# Shaping a minibinder for a bacterial SMI1/KNR4 family protein

The target is a bacterial protein of the SMI1/KNR4 family, or possibly one domain of it. Its site spans helices and loops, mixing acidic side chains with aromatic rings. All structures and binding outcomes here are computed, not measured.

Target sequence: MLNNKIITFLKERNCWYEDESIEYREALSKLNIDMKSDFIQFYLHVEEGPAFYSSRKEIYQLGWFLVNTDLLKNLYSVNKSLGLTNDYIPLDNFEGENRFFYNTQTEEVVHLILGKEKEIKKWNSFPKFIEWYFNI

Starting binder, 77 residues: NVLSREEILERLEEAKEEARVDYSEKRQAERKLEKIIEEEDGEDREENEEMLKEIKEELRAMAIELGYLTLMISALQ

Computed backbone of the complex, before any changes:
Amino acid sequence: MLNNKIITFLKERNCWYEDESIEYREALSKLNIDMKSDFIQFYLHVEEGPAFYSSRKEIYQLGWFLVNTDLLKNLYSVNKSLGLTNDYIPLDNFEGENRFFYNTQTEEVVHLILGKEKEIKKWNSFPKFIEWYFNI
Amino acid sequence: NVLSREEILERLEEAKEEARVDYSEKRQAERKLEKIIEEEDGEDREENEEMLKEIKEELRAMAIELGYLTLMISALQ
């Protein structure tokens, strides 16, 4: 469950919805992720358009992209070439050197910098990543 | 007559905020309507489903506009 500090921030930002998106729920259910996880609950209740915006980087609203694009067909297209299993869900587009992934097995978020050896940053949970992303 | 980069950015940020508010209001109505349809109101179901389809089309147009505004703002920074 997302903590109250995060929910309060999202309500003040006007991007928290008390009612889940049924359309996003149906799309996200195809990913074999615990539907009660903070990761899934975030995308069911939080959006501000097709993406999220901060001073860090634009990241997907995953539900929107699964419903409105061919993302599901190509979700894991680069995982093998990056040395990642399909336990890793991309959080952003495949442009540039900076990539963020949610690990469905560990519930960690990882930051990979392509072209730089061993420069990996991690957040121990999706809510911790969200706190960092929005500077909460 | 030529706007400065800062003036263009200011106008784009204002437009984006207005569009984001409009998107949020429409999306809230859409989510409430989805819940009504899921609970099967019976008598109004076909009307509600047609209304939902129209709202979803409007929301897709709004999402495209938000993406476009975001790209323009990013290009000027």

Each variant makes one or more swaps in the template, the best design so far.

## Around target Tyr53 and Glu47

What does T70L do on the binder's second helix, where threonine grazes target Tyr53 and Glu58?

Prediction: Binding is essentially unchanged, and the template stays. Leucine rests against target Tyr53 while binder Lys16 loses its contact with that ring, so one contact may simply replace another.

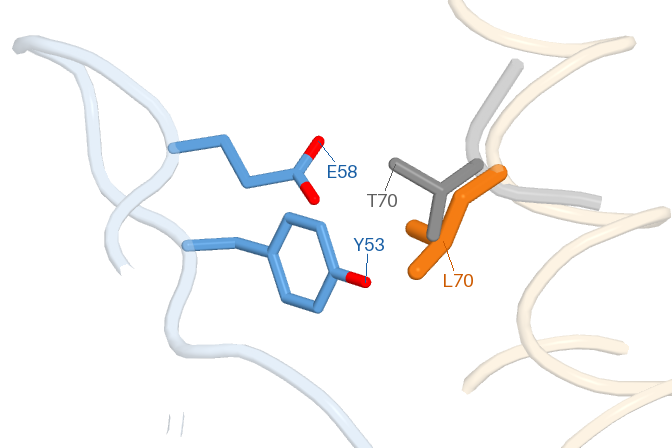
T70L beside target Tyr53 and Glu58, with the old side chain gray, the new one orange and target residues blue. The close-ups each come from a single predicted structure, whose polar contacts are dashed; the text goes by what most predictions agree on, which may be fewer bonds.

What about S74Q, at a second-helix serine with no lasting target contact?

Prediction: No real change in binding is expected, so serine remains. The longer glutamine only brushes target Glu58 and Glu95, probably too lightly to matter.

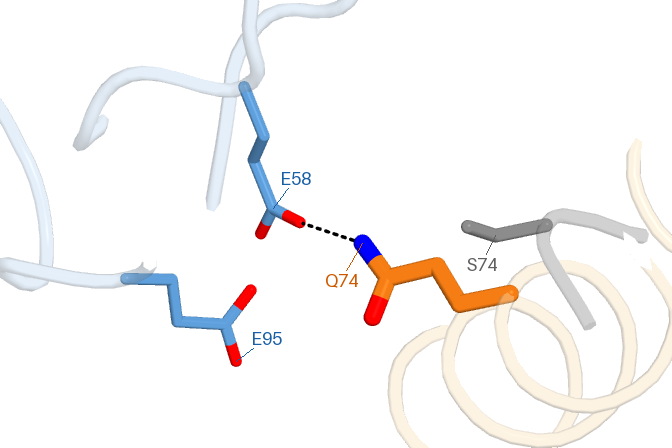
S74Q near target Glu58 and Glu95.

How does R27L/R31L fare on the first helix? Both arginines lie against target Tyr17 and form salt bridges with Glu47. Binder Arg27 also hydrogen-bonds to target Ser21, and binder Arg31 to the target backbone at Asp19 and Leu44.

Prediction: The pair is predicted to weaken binding greatly and is dropped. The binder can no longer be placed reliably. Leucine offers neither charge nor side-chain hydrogen bonds, a likely problem on this polar surface, though the two swaps are not separated here.

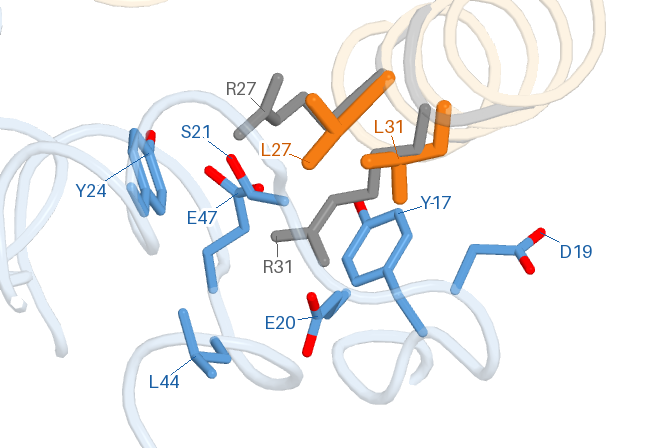
R27L/R31L laid onto the earlier design's pose, among target Tyr17, Asp19, Ser21, Leu44 and Glu47.

What follows from K16R, where the first-helix lysine leans on target Tyr53?

Prediction: This swap is predicted to strengthen binding, and it enters the template. Arginine makes only glancing contact with target Tyr53 in this model, so the contacts do not explain the gain.

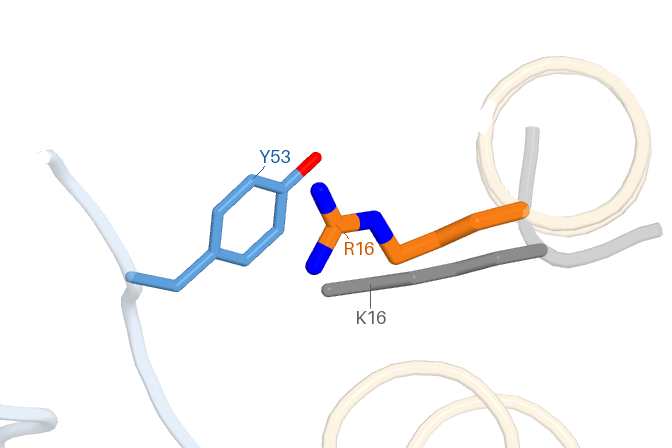
K16R next to target Tyr53.

## The first helix along target Tyr17 to Arg25

What happens with R31P, at the arginine that links target Glu47 with the backbone of Asp19 and Leu44?

Prediction: Modelled binding weakens sharply, with no dependable placement, and Arg31 stays. Proline cannot make arginine's bonds and tends to disrupt helices; either effect could contribute.

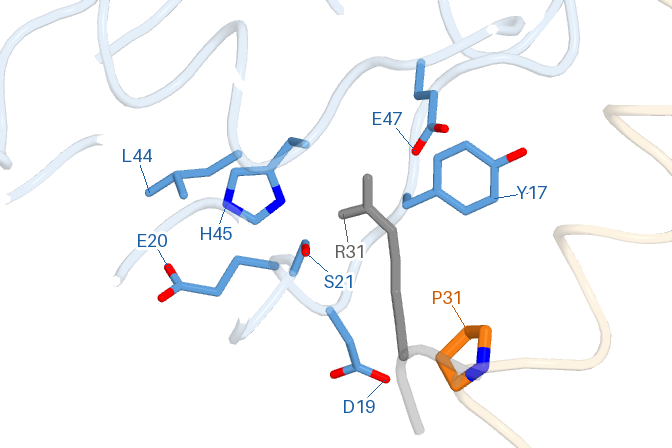
R31P among target Tyr17, Asp19, Ser21, Leu44 and Glu47.

How does E38L play out, given that this glutamate touches target Ile22 and pairs with Arg25?

Prediction: Binding should stay about level, and the swap is not kept. Leucine preserves the contact with target Ile22 without the salt bridge, suggesting that this charge pair adds little.

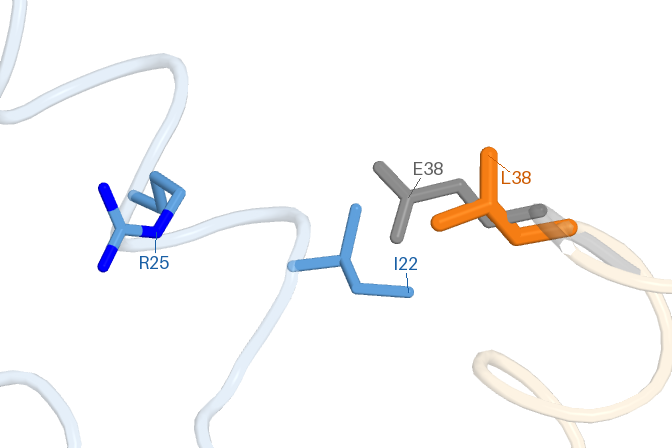
E38L with target Ile22 and Arg25.

What comes of Y23L/R27K? Binder Tyr23 hydrogen-bonds to target Glu47 and covers Gly49, while binder Arg27 engages target Tyr17, Ser21, Tyr24 and Glu47.

Prediction: Computed binding hardly moves, leaving the template as it is. Leu23 skims target Tyr17 and Gly49. Lys27 retains the salt bridge to target Glu47 and hydrogen-bonds to Tyr24, so another positive side chain seems able to serve here.

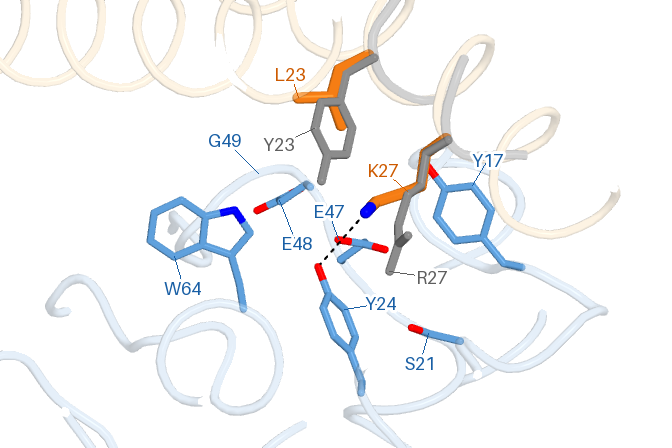
Y23L/R27K facing target Tyr17, Ser21, Tyr24, Glu47 and Gly49.

And R31Q/L66I? Binder Arg31 bonds to target Glu47 and nearby backbone, while Leu66, on the binder's second helix, lightly meets target Glu48 and Gly49.

Prediction: The swaps are predicted to weaken binding severely and are discarded. No reliable bound arrangement emerges. Glutamine can hydrogen-bond but is shorter than arginine and uncharged, which may explain the loss, although L66I could share responsibility.

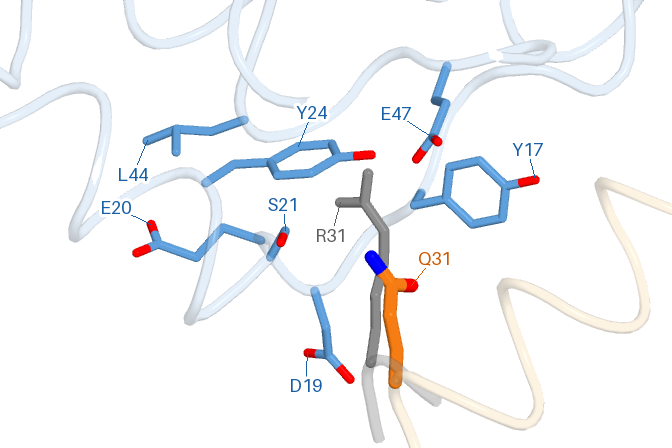
R31Q amid target Tyr17, Asp19, Ser21, Leu44 and Glu47.

## Near target Asn14 and Glu48

What is the effect of S24L/A63G? On the first helix, Ser24 hydrogen-bonds to target Asn14 and Tyr17; on the second, Ala63 sits against target Pro50 and Trp64.

Prediction: Together they are expected to strengthen binding, and both join the template. Leu24 nestles against target Asn14, Cys15, Tyr17 and Glu48, and its backbone hydrogen-bonds to Tyr17. Gly63 has only faint contact with target Pro50 and Trp64, while binder Arg60 gains a hydrogen bond to the backbone of target Asn68. Leucine may fill space better, or glycine may let the helix settle differently; neither is tested alone.

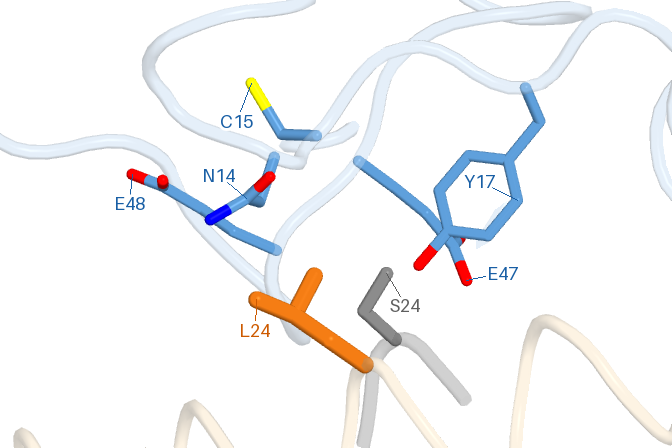
S24L beside target Asn14, Cys15, Tyr17 and Glu48.

Where does L24K/E38N lead, replacing that leucine beside target Asn14 and Tyr17 along with the glutamate on target Ile22?

Prediction: Modelled binding is much the same, and neither swap is adopted. Lys24 lies along target Asn14 and Tyr17 and hydrogen-bonds to Asn14 and the Trp16 backbone, while Asn38 still meets target Ile22. Lysine's long hydrocarbon stem may stand in for leucine.

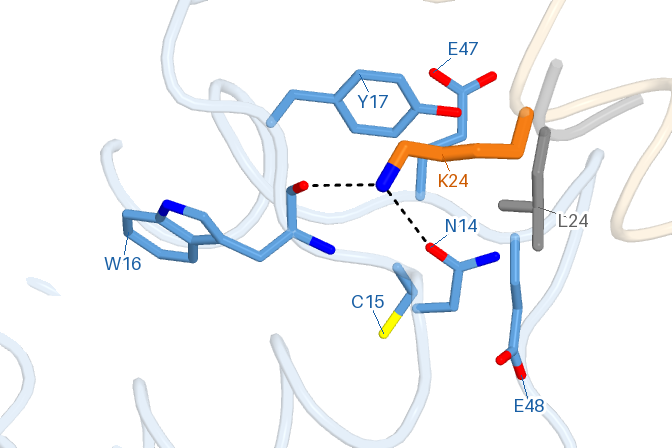
L24K with target Asn14, Trp16 and Tyr17.

What does L24H/K35D bring? It changes the same leucine, by target Asn14 and Tyr17, and a first-helix lysine that forms a salt bridge with target Asp19.

Prediction: A steep weakening of binding is computed, so the template holds. His24 touches and hydrogen-bonds to target Asn14 and Tyr17, but Asp35 puts a negative charge beside target Asp19. Binder Glu38 and Leu66 also lose their respective contacts with target Ile22 and Pro50. Repulsion is a plausible cause, though histidine cannot be cleared.

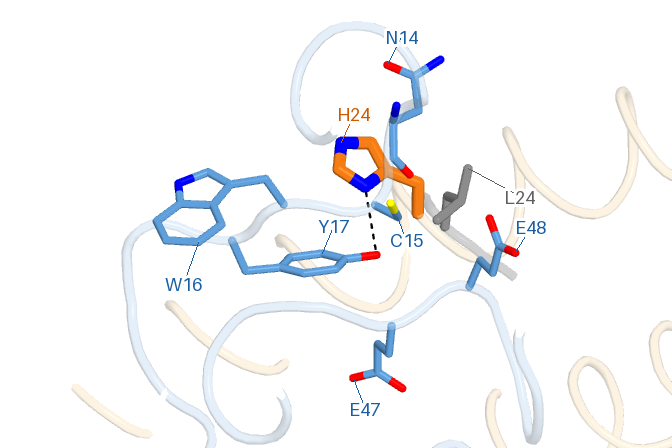
L24H near target Asn14, Cys15 and Tyr17.

How about R20Q/Y23L? Binder Arg20 pairs with target Glu48 and hydrogen-bonds to the backbone of target Arg13, despite their like charges; binder Tyr23 bonds to target Glu47.

Prediction: This variant is predicted to weaken binding substantially and is set aside. Gln20 only grazes target Arg13 and Glu48, and Leu23 sits loosely by target Tyr17, Glu48 and Gly49. Since Y23L is tolerated alongside R27K in an earlier template, suspicion falls on losing Arg20, or on the combined loss.

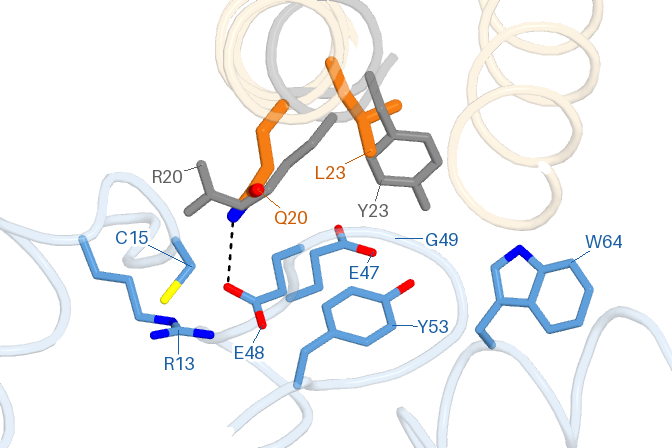
R20Q/Y23L opposite target Arg13, Glu47, Glu48 and Gly49.

## Across target Pro50, Tyr53 and Glu58

What results from E17V/S74Q, where first-helix Glu17 just reaches target Tyr53 and binder Ser74 has no regular partner?

Prediction: Binding is expected to weaken, and the pair is left out. Val17 makes no persistent target contact, and Gln74 brushes target Glu58. S74Q alone is neutral in the starting design, which points tentatively to E17V. The contacts explain little, but valine's poorer fit in helices may matter.

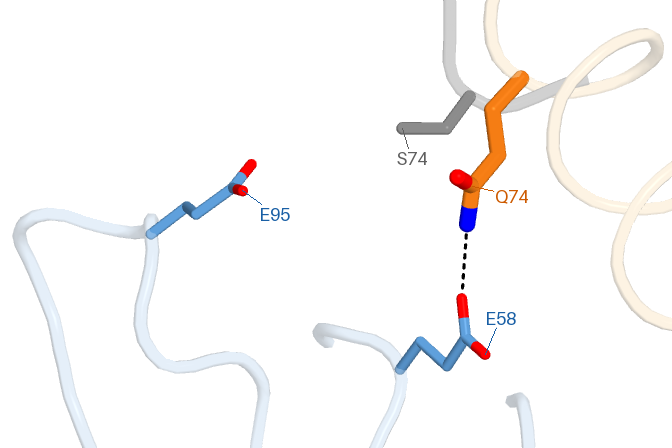
S74Q alongside target Glu58 and Glu95.

How does the binder respond to R31L/G67I? Its Arg31 holds target Glu47 and the backbone of Asp19 and Leu44, while second-helix Gly67 scarcely meets target Pro50.

Prediction: The combination weakens modelled binding and is not retained. Leu31 stays against target Tyr17 and Ser21 but loses arginine's polar bonds, and binder Glu34 lets go of target Ile22. Ile67 gains contact with target Pro50 and Trp64, apparently too little to compensate.

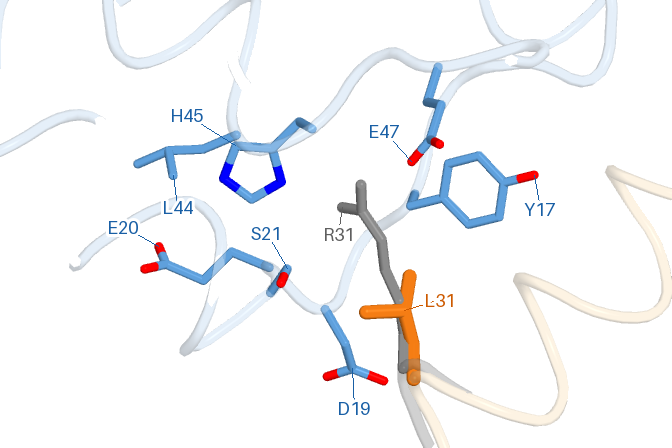
R31L surrounded by target Tyr17, Asp19, Ser21, Leu44 and Glu47.

What of E25A/G67Y, with first-helix Glu25 lacking a stable target contact and binder Gly67 just touching target Pro50?

Prediction: The swaps are predicted to strengthen binding, and both pass into the template. Tyr67 spreads over target Pro50, Ala51 and Phe65 and hydrogen-bonds to Asn93, while binder Ser74 gains a hydrogen bond to target Glu58. A ring tipped with a hydroxyl seems suited to this nonpolar patch with a polar neighbour. Ala25 still has no partner, but removing a negative charge could also help against an acidic target, so the credit belongs to the pair.

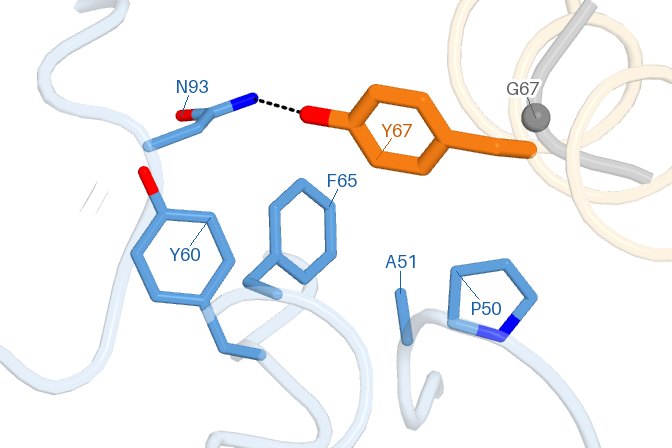
G67Y with target Pro50, Ala51, Tyr60, Phe65 and Asn93.

What does R16F do, now that binder Arg16 rests on target Tyr53?

Prediction: Computed binding weakens greatly, so arginine stays. Phenylalanine also lies against target Tyr53, but binder Thr70 and Ser74 lose their contacts with target Glu58. As lysine, arginine and phenylalanine all reach the ring, that contact alone seems insufficient; positive charge and side-chain shape may both count.

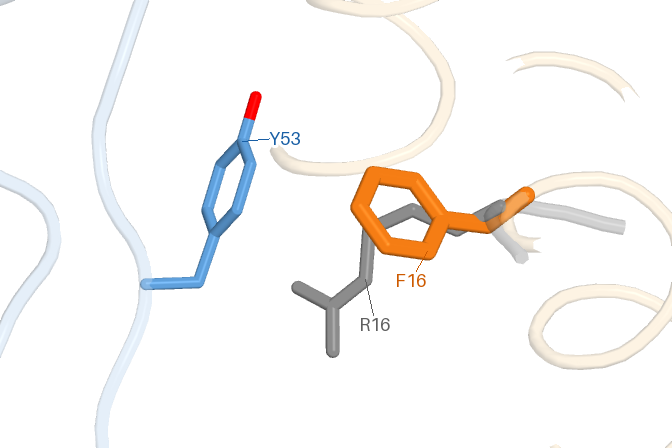
R16F beside target Tyr53.

How does E34V/G63V turn out, where first-helix Glu34 lies on target Ile22 and second-helix Gly63 skims target Pro50 and Trp64?

Prediction: Binding is predicted to weaken drastically, and the template is unchanged. The binder finds no trustworthy position, so there are no new contacts to read. A branched valine at 63 might crowd a spot that accommodates alanine or glycine, but E34V may contribute too.

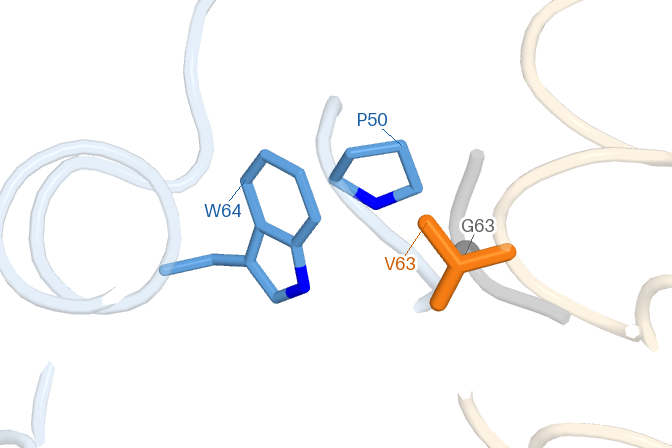
G63V near target Pro50 and Trp64.

## The whole interface

The best design carries K16R/S24L/E25A/A63G/G67Y. It is predicted to bind far more strongly than the starting binder, with a confidently modelled interface.

Final sequence: NVLSREEILERLEEAREEARVDYLAKRQAERKLEKIIEEEDGEDREENEEMLKEIKEELRAMGIELYYLTLMISALQ

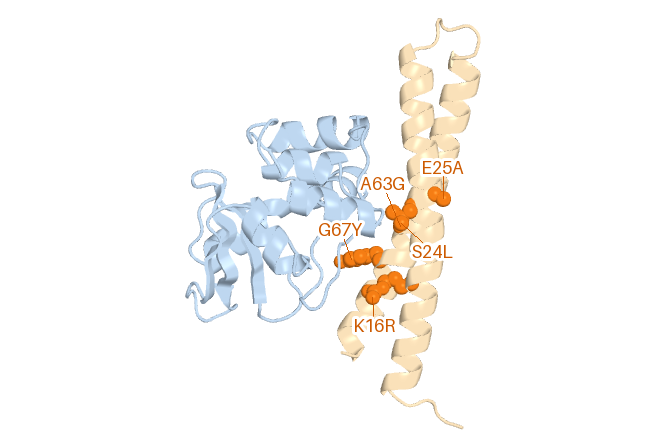
The final complex, with the target pale blue, the binder pale orange and side chains that differ from the start as orange spheres.

The predictions favor a first helix that presents positive side chains to the target's acidic loops. Binder Arg31 has the clearest support: it joins target Glu47 to nearby backbone, and every variant replacing it weakens predicted binding. Binder Arg20 and Lys35 pair with target Glu48 and Asp19 respectively and appear worth keeping, though that evidence comes from double swaps. Binder position 27 seems to accept arginine or lysine, while position 16 prefers arginine to lysine.

Around these charges, the favored binder has leucine at 24, with lysine an apparent alternative, a very small residue at 63 facing target Pro50 and Trp64, and tyrosine at 67 reaching target Phe65 and Asn93. These preferences also rest on paired swaps. Binder positions 38, 70 and 74 tolerate the single swaps tried in early templates.

The predictions argue against uncharged replacements for binder Arg31 and against phenylalanine at 16. Less certainly, they discourage glutamine at 20, an acid at 35 facing target Asp19, and valine at binder positions 17, 34 or 63.